# Nanobody substitutions at the interface with an HxlR-type helix-turn-helix protein

## The starting interface

The starting design is a nanobody (VHH) that lies across the helices and strands of an HTH hxlR-type domain-containing protein from the Bacteroidota/Chlorobiota group. All structures and effects described here are computed predictions, plausible but untested by experiment.

Target sequence: MKEKKEISLEKPCSVGKAMGIIKGRWSFPIIRALMQETLRFKELERAVFSINTRMLVKELKELANEGLITRKAYATVPPTVEYSLTEKGRALRPVIAEIEKWSANFL

Starting nanobody: QLQLVESGGGLVQAGGSLRLSCTASGSTSPNGWFRQGPGKEREFVAYIDSWDGNTYYADSVKGRFTISRDNAKNTLYLQMNSLKSEDTAVYYCAASYDDSGDSFVWGKGTRVTVSS

Predicted starting complex, target first:
């Protein structure tokens, strides 16, 4: 609506909107781990060091709810559950790259 | 400590019905049914994904068996209709921490015998 003067105080800025979706401390590390391949829970837990089981479950549920990852179950014995990125999740690759660059420079 | 207790097994004539129950202690809810027939390996029967409620069935039971949960009671059910002699087995329920797919726990099993 470039040609209309509108009060947009009722909408969060685009950064605030993104942070409302990707709000967990572990969200980006989990997404980064899934950039490389589809992973099972234990593989994710190993790939994201210092996360515990409870936090990984919480973060995965939130990411799935926001459409960033998918969860697929297979009828094996015992069952196999795999996690992968959606198209929406994969679109965060350049964002994660810039976060890593900033982190390398200042942290 | 996670413990799973199955119940509801028994002897039933072919064409009959049974309802199995599995109650879990602790924070993990059961979400899968498996079975082991005489001289056979344990096989998948049914699974319910606790995150989205999607259900999965082995082809051999599809249309006859229904998996369901009562989260308030931390109990998993398997409604078995139109039973066949091939369904004779020990039935086990299974759970992992919040359906993570890791570190599964098995119950002790409940025997189902289908006579012709």
């Amino acid at each position: 609506m470039k040609e209309k003067k509108e009060i947009s105080l009722e909408k969060p800025c685009s950064v605030g909107k993104a942070m409302g979706i990707i709000k967990g401390r572990w969200s980006f590390p989990i997404i980064r781990a899934l950039m490389q391949e589809t992973l099972r829970f234990k593989e994710l837990e190993r790939a994201v060091f210092s996360i515990n089981t409870r936090m990984l479950v919480k973060e995965l549920k939130e990411l799935a709810n926001e459409g960033l990852i998918t969860r697929k179950a297979y009828a094996t014995v015992p069952p196999t559950v795999e996690y992968s990125l959606t198209e929406k999740g994969r679109a965060l690759r350049p964002v994660i790259a810039e976060i890593e660059k900033w982190s390398a420079n200042f942290l | 400590q996670l413990q799973l207790v199955e119940s509801g097994g028994g002897l039933v004539q072919a064409g009959g019905s049974l309802r199995l129950s599995c109650t879990a202690s602790g924070s993990t809810s059961p979400n899968g049914w498996f079975r082991q027939g005489p001289g056979k390996e344990r096989e998948f029967v049914a699974y319910i994904d606790s995150w989205d409620g999607n259900t999965y069935y082995a082809d051999s039971v599809k249309g006859r068996f229904t998996i369901s949960r009562d989260n308030a009671k931390n109990t998993l059910y398997l409604q078995m209709n139109s039973l066949k002699s091939e369904d004779t087995a020990v039935y086990y329920c299974a759970a992992s921490y919040d359906d993570s797919g890791d570190s599964f726990v098995w119950g002790k099993g409940t025997r189902v015998t289908v006579s012709s």

Numbering is sequential along each chain and follows no antibody scheme. The binder's Asp49 and Asp99 form salt bridges with target Arg71, while its Trp51 rests against target Leu60, Lys61, Arg71 and Tyr83. The third complementarity-determining region (CDR3) reaches the target helices bearing Phe41 and Val57. Binder Phe34, Arg42, Phe44, Tyr47, Phe104 and Trp106 surround the target loop from Ala75 to Pro79.

## CDR2, the adjoining framework and central CDR3

D52N, in CDR2, is predicted to boost binding, and this mutant becomes the current lead. The substitution removes a negative charge with little change in shape. Neither side chain holds a stable contact with the target, so the contacts leave the gain unexplained.

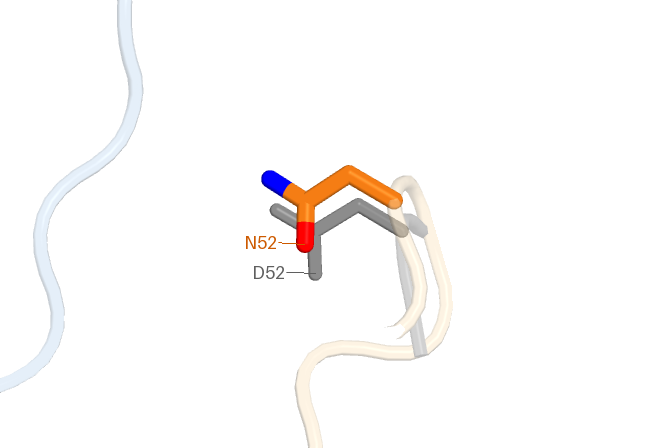
D52N, with no target residue near enough to draw; close-ups show old side chains in gray, new ones in orange and target residues in blue. Only one of the repeated predictions is pictured each time, with dashes for its possible hydrogen bonds; the description keeps to bonds found in a majority of the models.

W51Y+D99Y+S103T is predicted to diminish binding sharply, and the mutant cannot be placed reliably on the target. In the lead, binder Trp51 covers a broad patch, Asp99 holds target Arg71 by a salt bridge and a backbone hydrogen bond, and Ser103 only grazes target Lys42. The smaller ring at 51 and the lost charge at 99 are both plausible causes.

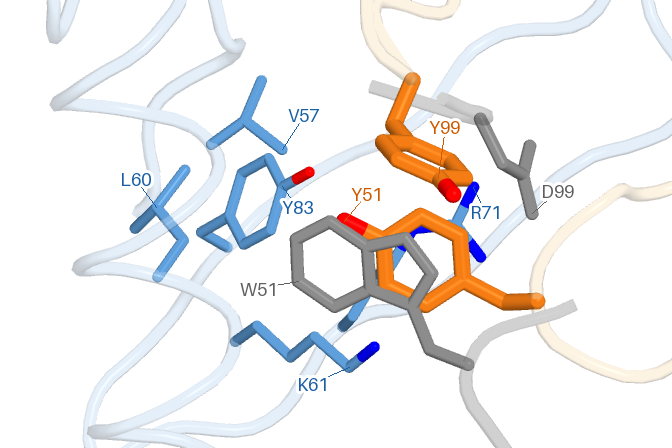
W51Y+D99Y beside target Val57, Leu60, Lys61, Arg71 and Tyr83.

S100G, in CDR3, greatly diminishes predicted binding. Serine lies against target Phe41 and makes a backbone hydrogen bond to Tyr83, whereas glycine merely brushes target Arg40, Pro78 and Pro79. The pose shifts, and binder Asp98 trades target Val57 and Lys61 for Arg71 and Tyr83. Glycine's flexibility may let the loop slip from its original seat.

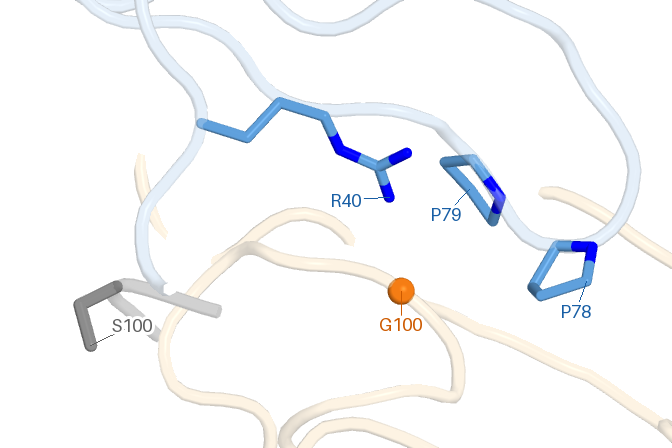
S100G near target Arg40, Pro78 and Pro79, with the old binder overlaid on the new pose.

The framework substitution Y47I is expected to diminish binding severely. Tyrosine rests on target Ala73 and Pro79, and with isoleucine no dependable pose emerges. A shorter, branched side chain probably cannot replace the flat ring against proline, despite being hydrophobic.

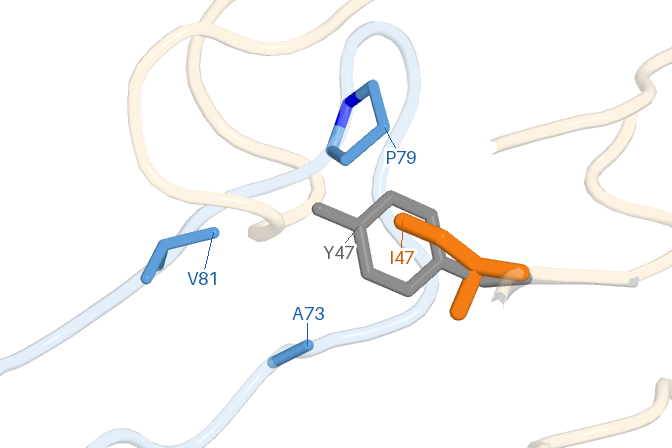
Y47I overlaid on the earlier pose, with target Ala73, Pro79 and Val81.

For D99E+S100M+S103D, modelled binding is greatly diminished and the pose becomes uncertain. Glutamate keeps the charge that pairs with target Arg71 but lengthens its reach, methionine adds bulk where serine meets target Phe41, and aspartate adds charge near target Lys42. Crowding within CDR3 is possible, but no single substitution can be blamed.

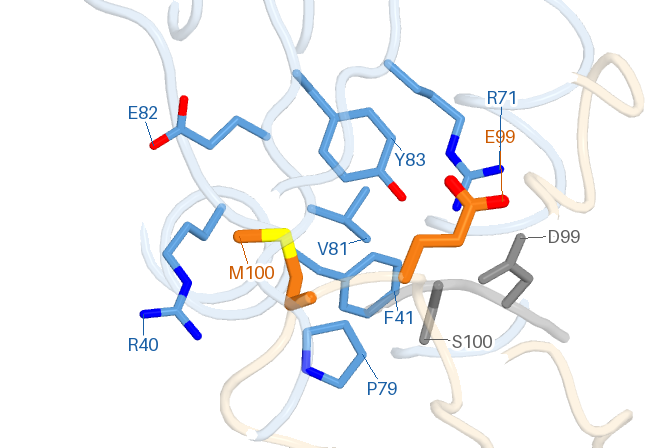
D99E+S100M overlaid on the earlier pose, with target residues including Phe41, Arg71 and Tyr83.

W51L+S100I+D102R is predicted to diminish binding heavily, leaving no credible placement. Leucine offers less surface than the binder's Trp51, and isoleucine enlarges position 100. Arginine reverses the charge of binder Asp102, which sits against target Phe41 and Lys42, so repulsion from that lysine may contribute.

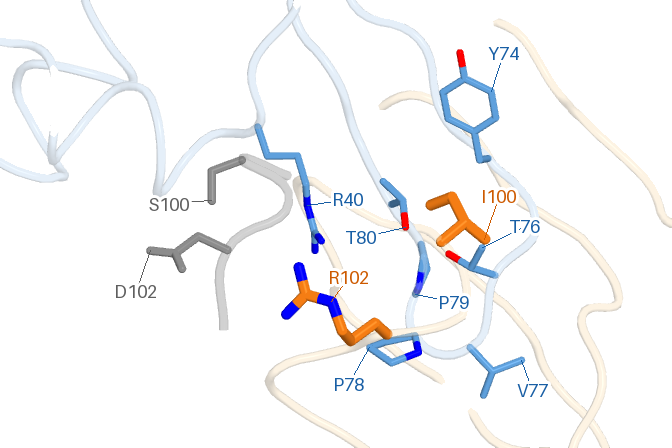
S100I+D102R overlaid on the earlier pose, with target residues including Arg40, Val77, Pro78 and Pro79.

## CDR3 against the target helices

D98Q+S103Y+F104W is predicted to boost binding strongly, and all three substitutions join D52N in the current lead. Where serine hardly reached the target, Tyr103 lies against target Phe41 and Lys42 and hydrogen-bonds to Glu45. Binder Asp102 also gains a hydrogen bond to the backbone of target Phe41. Gln98 keeps contact with target Val57 but gives up aspartate's salt bridge to Lys61, and Trp104 covers target Pro78 and Pro79 as phenylalanine did. The new tyrosine contacts offer one explanation, although the gain belongs to the set.

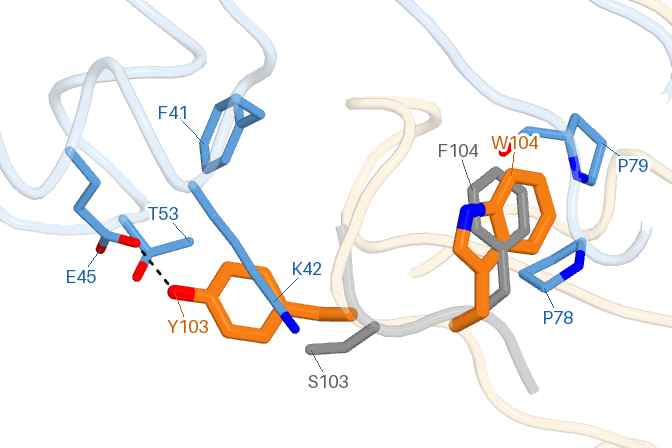
S103Y+F104W with target Phe41, Lys42, Glu45, Thr53, Pro78 and Pro79.

Y103K diminishes predicted binding. Lysine hydrogen-bonds to target Thr53 but abandons Phe41, Lys42 and Glu45, and binder Asp102 loses its bond to the target Phe41 backbone. This helix appears better served by a ring that supplies both packing and a hydroxyl.

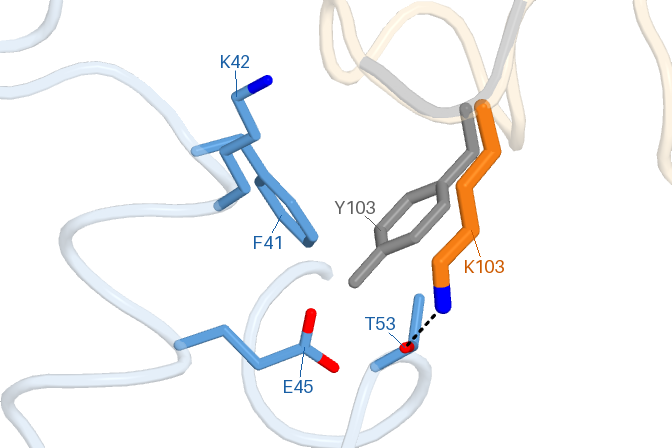
Y103K with target Phe41, Lys42, Glu45 and Thr53.

With Y97F, computed binding is essentially unchanged, and the lead keeps tyrosine. Both rings lie along target Thr53, Arg54 and Val57, which suggests that the hydroxyl adds little here.

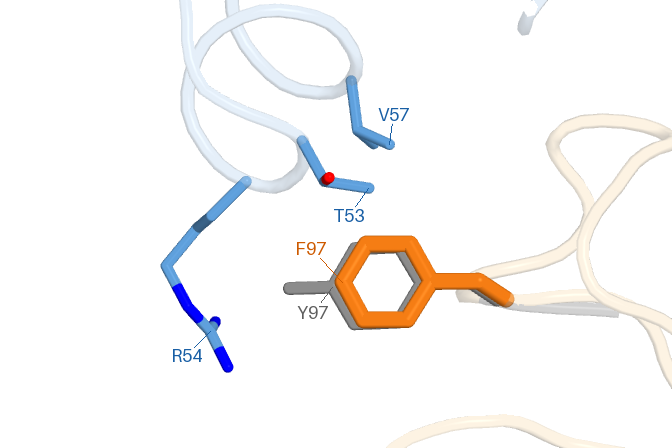
Y97F with target Thr53, Arg54 and Val57.

G101L is predicted to diminish binding steeply. Glycine only skims target Arg40, Pro79 and Val81, while leucine presses against Pro79, Thr80 and Val81. Although binder Phe44 picks up target Pro79, binder Phe34 and Arg42 lose target Val77, and binder Tyr47 loses target Ala73. The added bulk seems to disturb how the target loop sits on the framework.

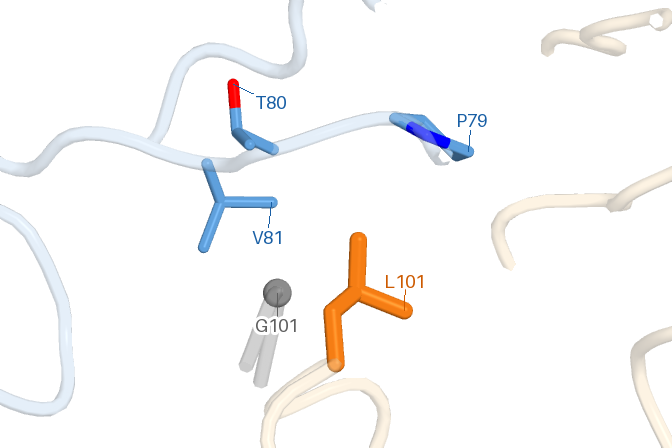
G101L with target Pro79, Thr80 and Val81.

Modelled binding is diminished by Q98F. The ring keeps glutamine's contact with target Val57 and adds Arg54, but binder Phe34 parts from target Pro78. A bulky group on this helix may compromise the fit elsewhere.

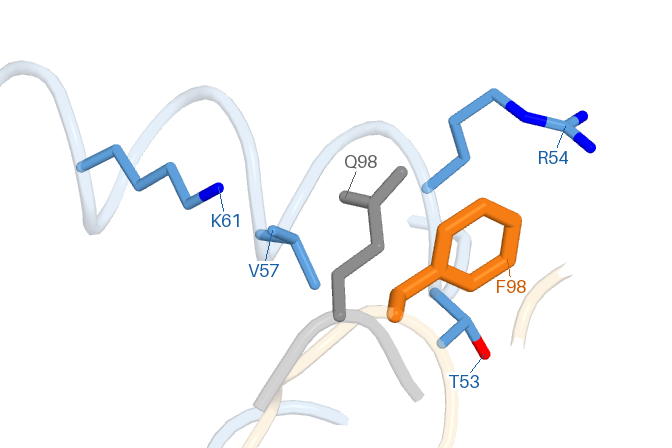
Q98F with target Thr53, Arg54, Val57 and Lys61.

## The target strands and their flanking helices

D49L+Y56R+Y97R is expected to diminish binding drastically, and no reliable complex forms in the model. Leucine cannot make the salt bridge from binder Asp49 to target Arg71. The arginines replace rings that rest on target Ala73 and on the helix bearing Arg54. Together the substitutions make the binder more positive opposite basic target residues, a likely liability.

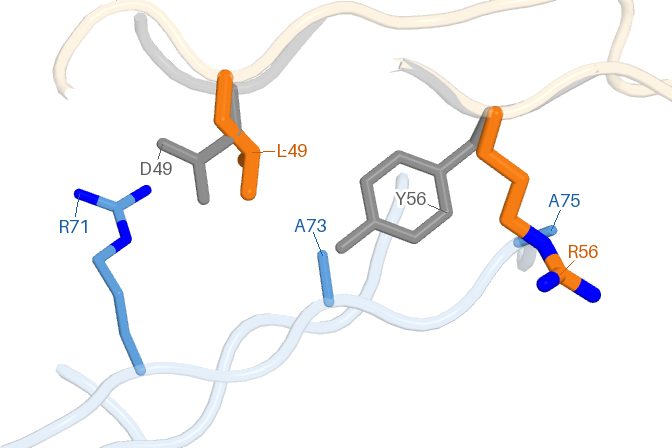
D49L+Y56R overlaid on the earlier pose, with target Arg71, Ala73 and Ala75.

G101P greatly diminishes computed binding. Proline makes firmer contact than glycine, against target Phe41 and Val81. However, binder Asp99 loses its salt bridge to target Arg71, Ser100 its backbone bond to target Tyr83, and Tyr97 its contact with target Thr53. As with leucine, filling this space seems to displace more valuable interactions, and proline also constrains the backbone.

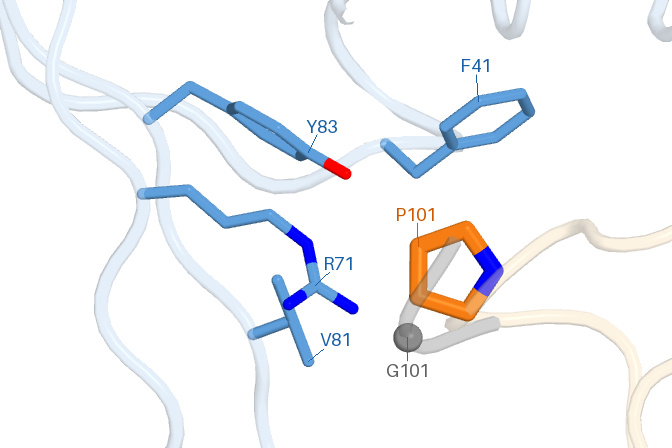
G101P with target Phe41, Arg71, Val81 and Tyr83.

The Y47P+Y97F+Y103N mutant shows sharply diminished binding in the prediction. Pro47 only grazes target Ala75, where tyrosine covered Ala73 and Pro79, and Phe97 has no lasting target contact. Asn103 touches and hydrogen-bonds to target Lys42 but lacks tyrosine's contacts with Phe41 and Glu45. Since Y97F alone is neutral, the rings lost at 47 and 103 are the likelier causes.

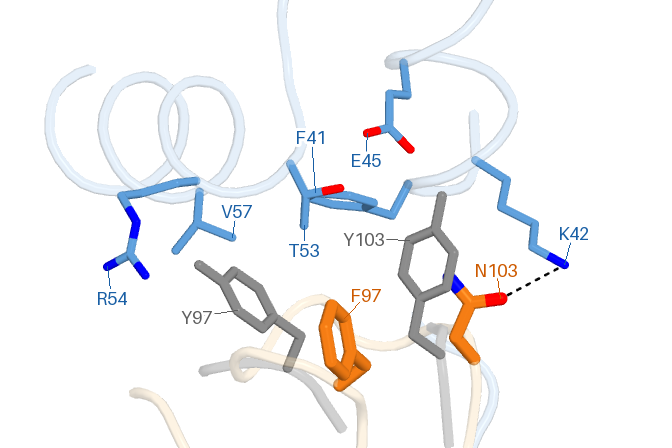
Y97F+Y103N with target Phe41, Lys42, Glu45, Thr53, Arg54 and Val57.

D49L+N52G+G101A is predicted to diminish binding severely, with no trustworthy pose. Binder Asn52 and Gly101 touch the target only lightly in the lead, whereas Asp49 pairs with target Arg71. Losing that pair, loosening CDR2 and adding a methyl group at 101 could each contribute.

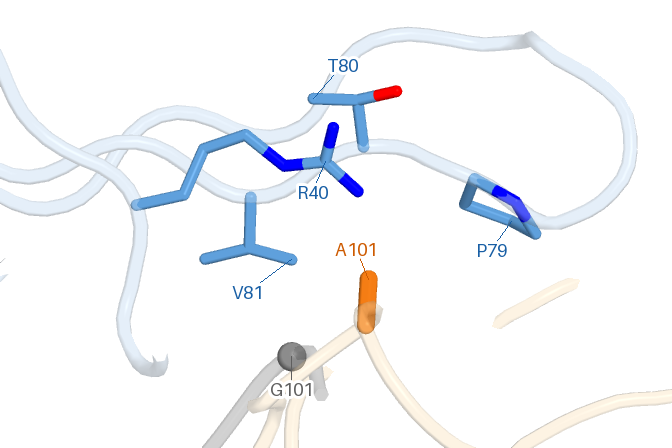
G101A overlaid on the earlier pose, with target Arg40, Pro79, Thr80 and Val81.

S100A leaves predicted binding about level, so serine stays. Alanine preserves both the packing against target Phe41 and the backbone hydrogen bond to Tyr83. Read alongside S100G, this suggests that the position needs a small side chain but can spare the hydroxyl.

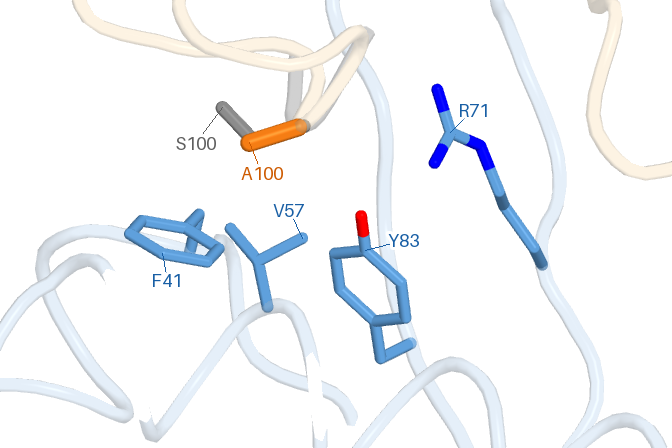
S100A with target Phe41, Val57, Arg71 and Tyr83.

Q98Y is predicted to diminish binding. Tyrosine extends contact from target Val57 to Thr53 and Arg54, yet binder Phe34 loses target Pro78, just as with Q98F. Both aromatic residues appear to gain local packing at the expense of the wider fit.

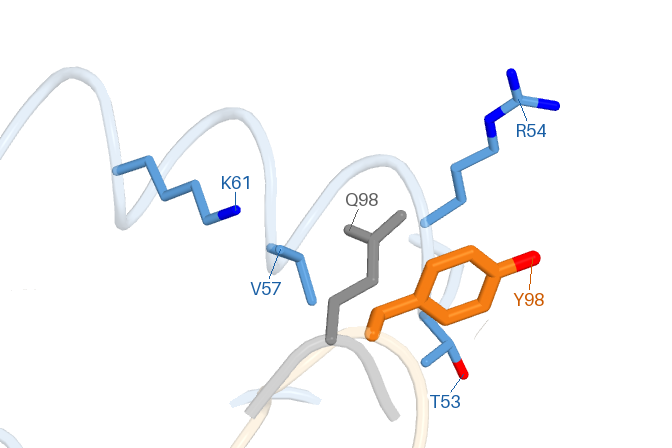
Q98Y with target Thr53, Arg54, Val57 and Lys61.

## The whole interface

The best design overall carries D52N+D98Q+S103Y+F104W, which together are predicted to boost binding greatly over the start.

Final nanobody: QLQLVESGGGLVQAGGSLRLSCTASGSTSPNGWFRQGPGKEREFVAYIDSWNGNTYYADSVKGRFTISRDNAKNTLYLQMNSLKSEDTAVYYCAASYQDSGDYWVWGKGTRVTVSS

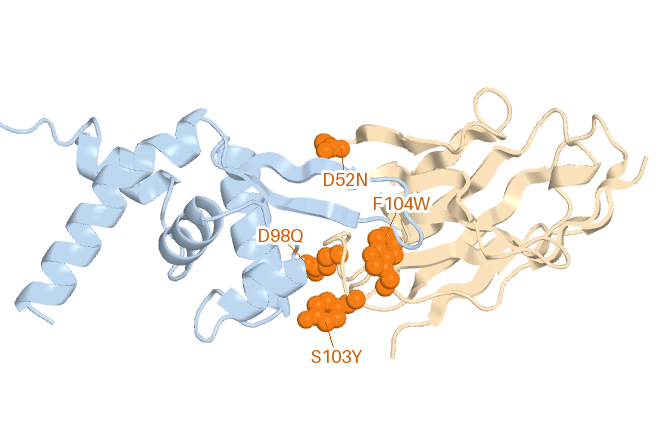
The final complex, with the target in pale blue, the binder in pale orange and side chains that differ from the start as orange spheres.

The predictions favor acidic binder residues opposite the target's basic ones: Asp49 and Asp99 at target Arg71, and Asp102 at target Arg40 and the backbone of Phe41 and Lys42. Binder Trp51 supplies a broad ring beside target Arg71. These positions change only in combination, so their individual weights remain uncertain.

Aromatic binder residues carry much of the remaining modelled interface. Tyr47, Trp104 and the unvaried Phe34 and Trp106 enclose the target's proline-containing loop. Tyr103 provides packing on target Phe41 and Lys42 and a hydrogen bond to Glu45, while either tyrosine or phenylalanine serves at 97.

Elsewhere in the binder, the predictions favor asparagine over aspartate at 52, glutamine over an aromatic ring at 98, serine or alanine at 100, and glycine at 101. They argue against removing the rings at 47 and 103, placing glycine at 100, and probably adding positive charge opposite basic target residues. They also disfavor bulk at 98 or 101, where new local contacts come with losses elsewhere in the interface.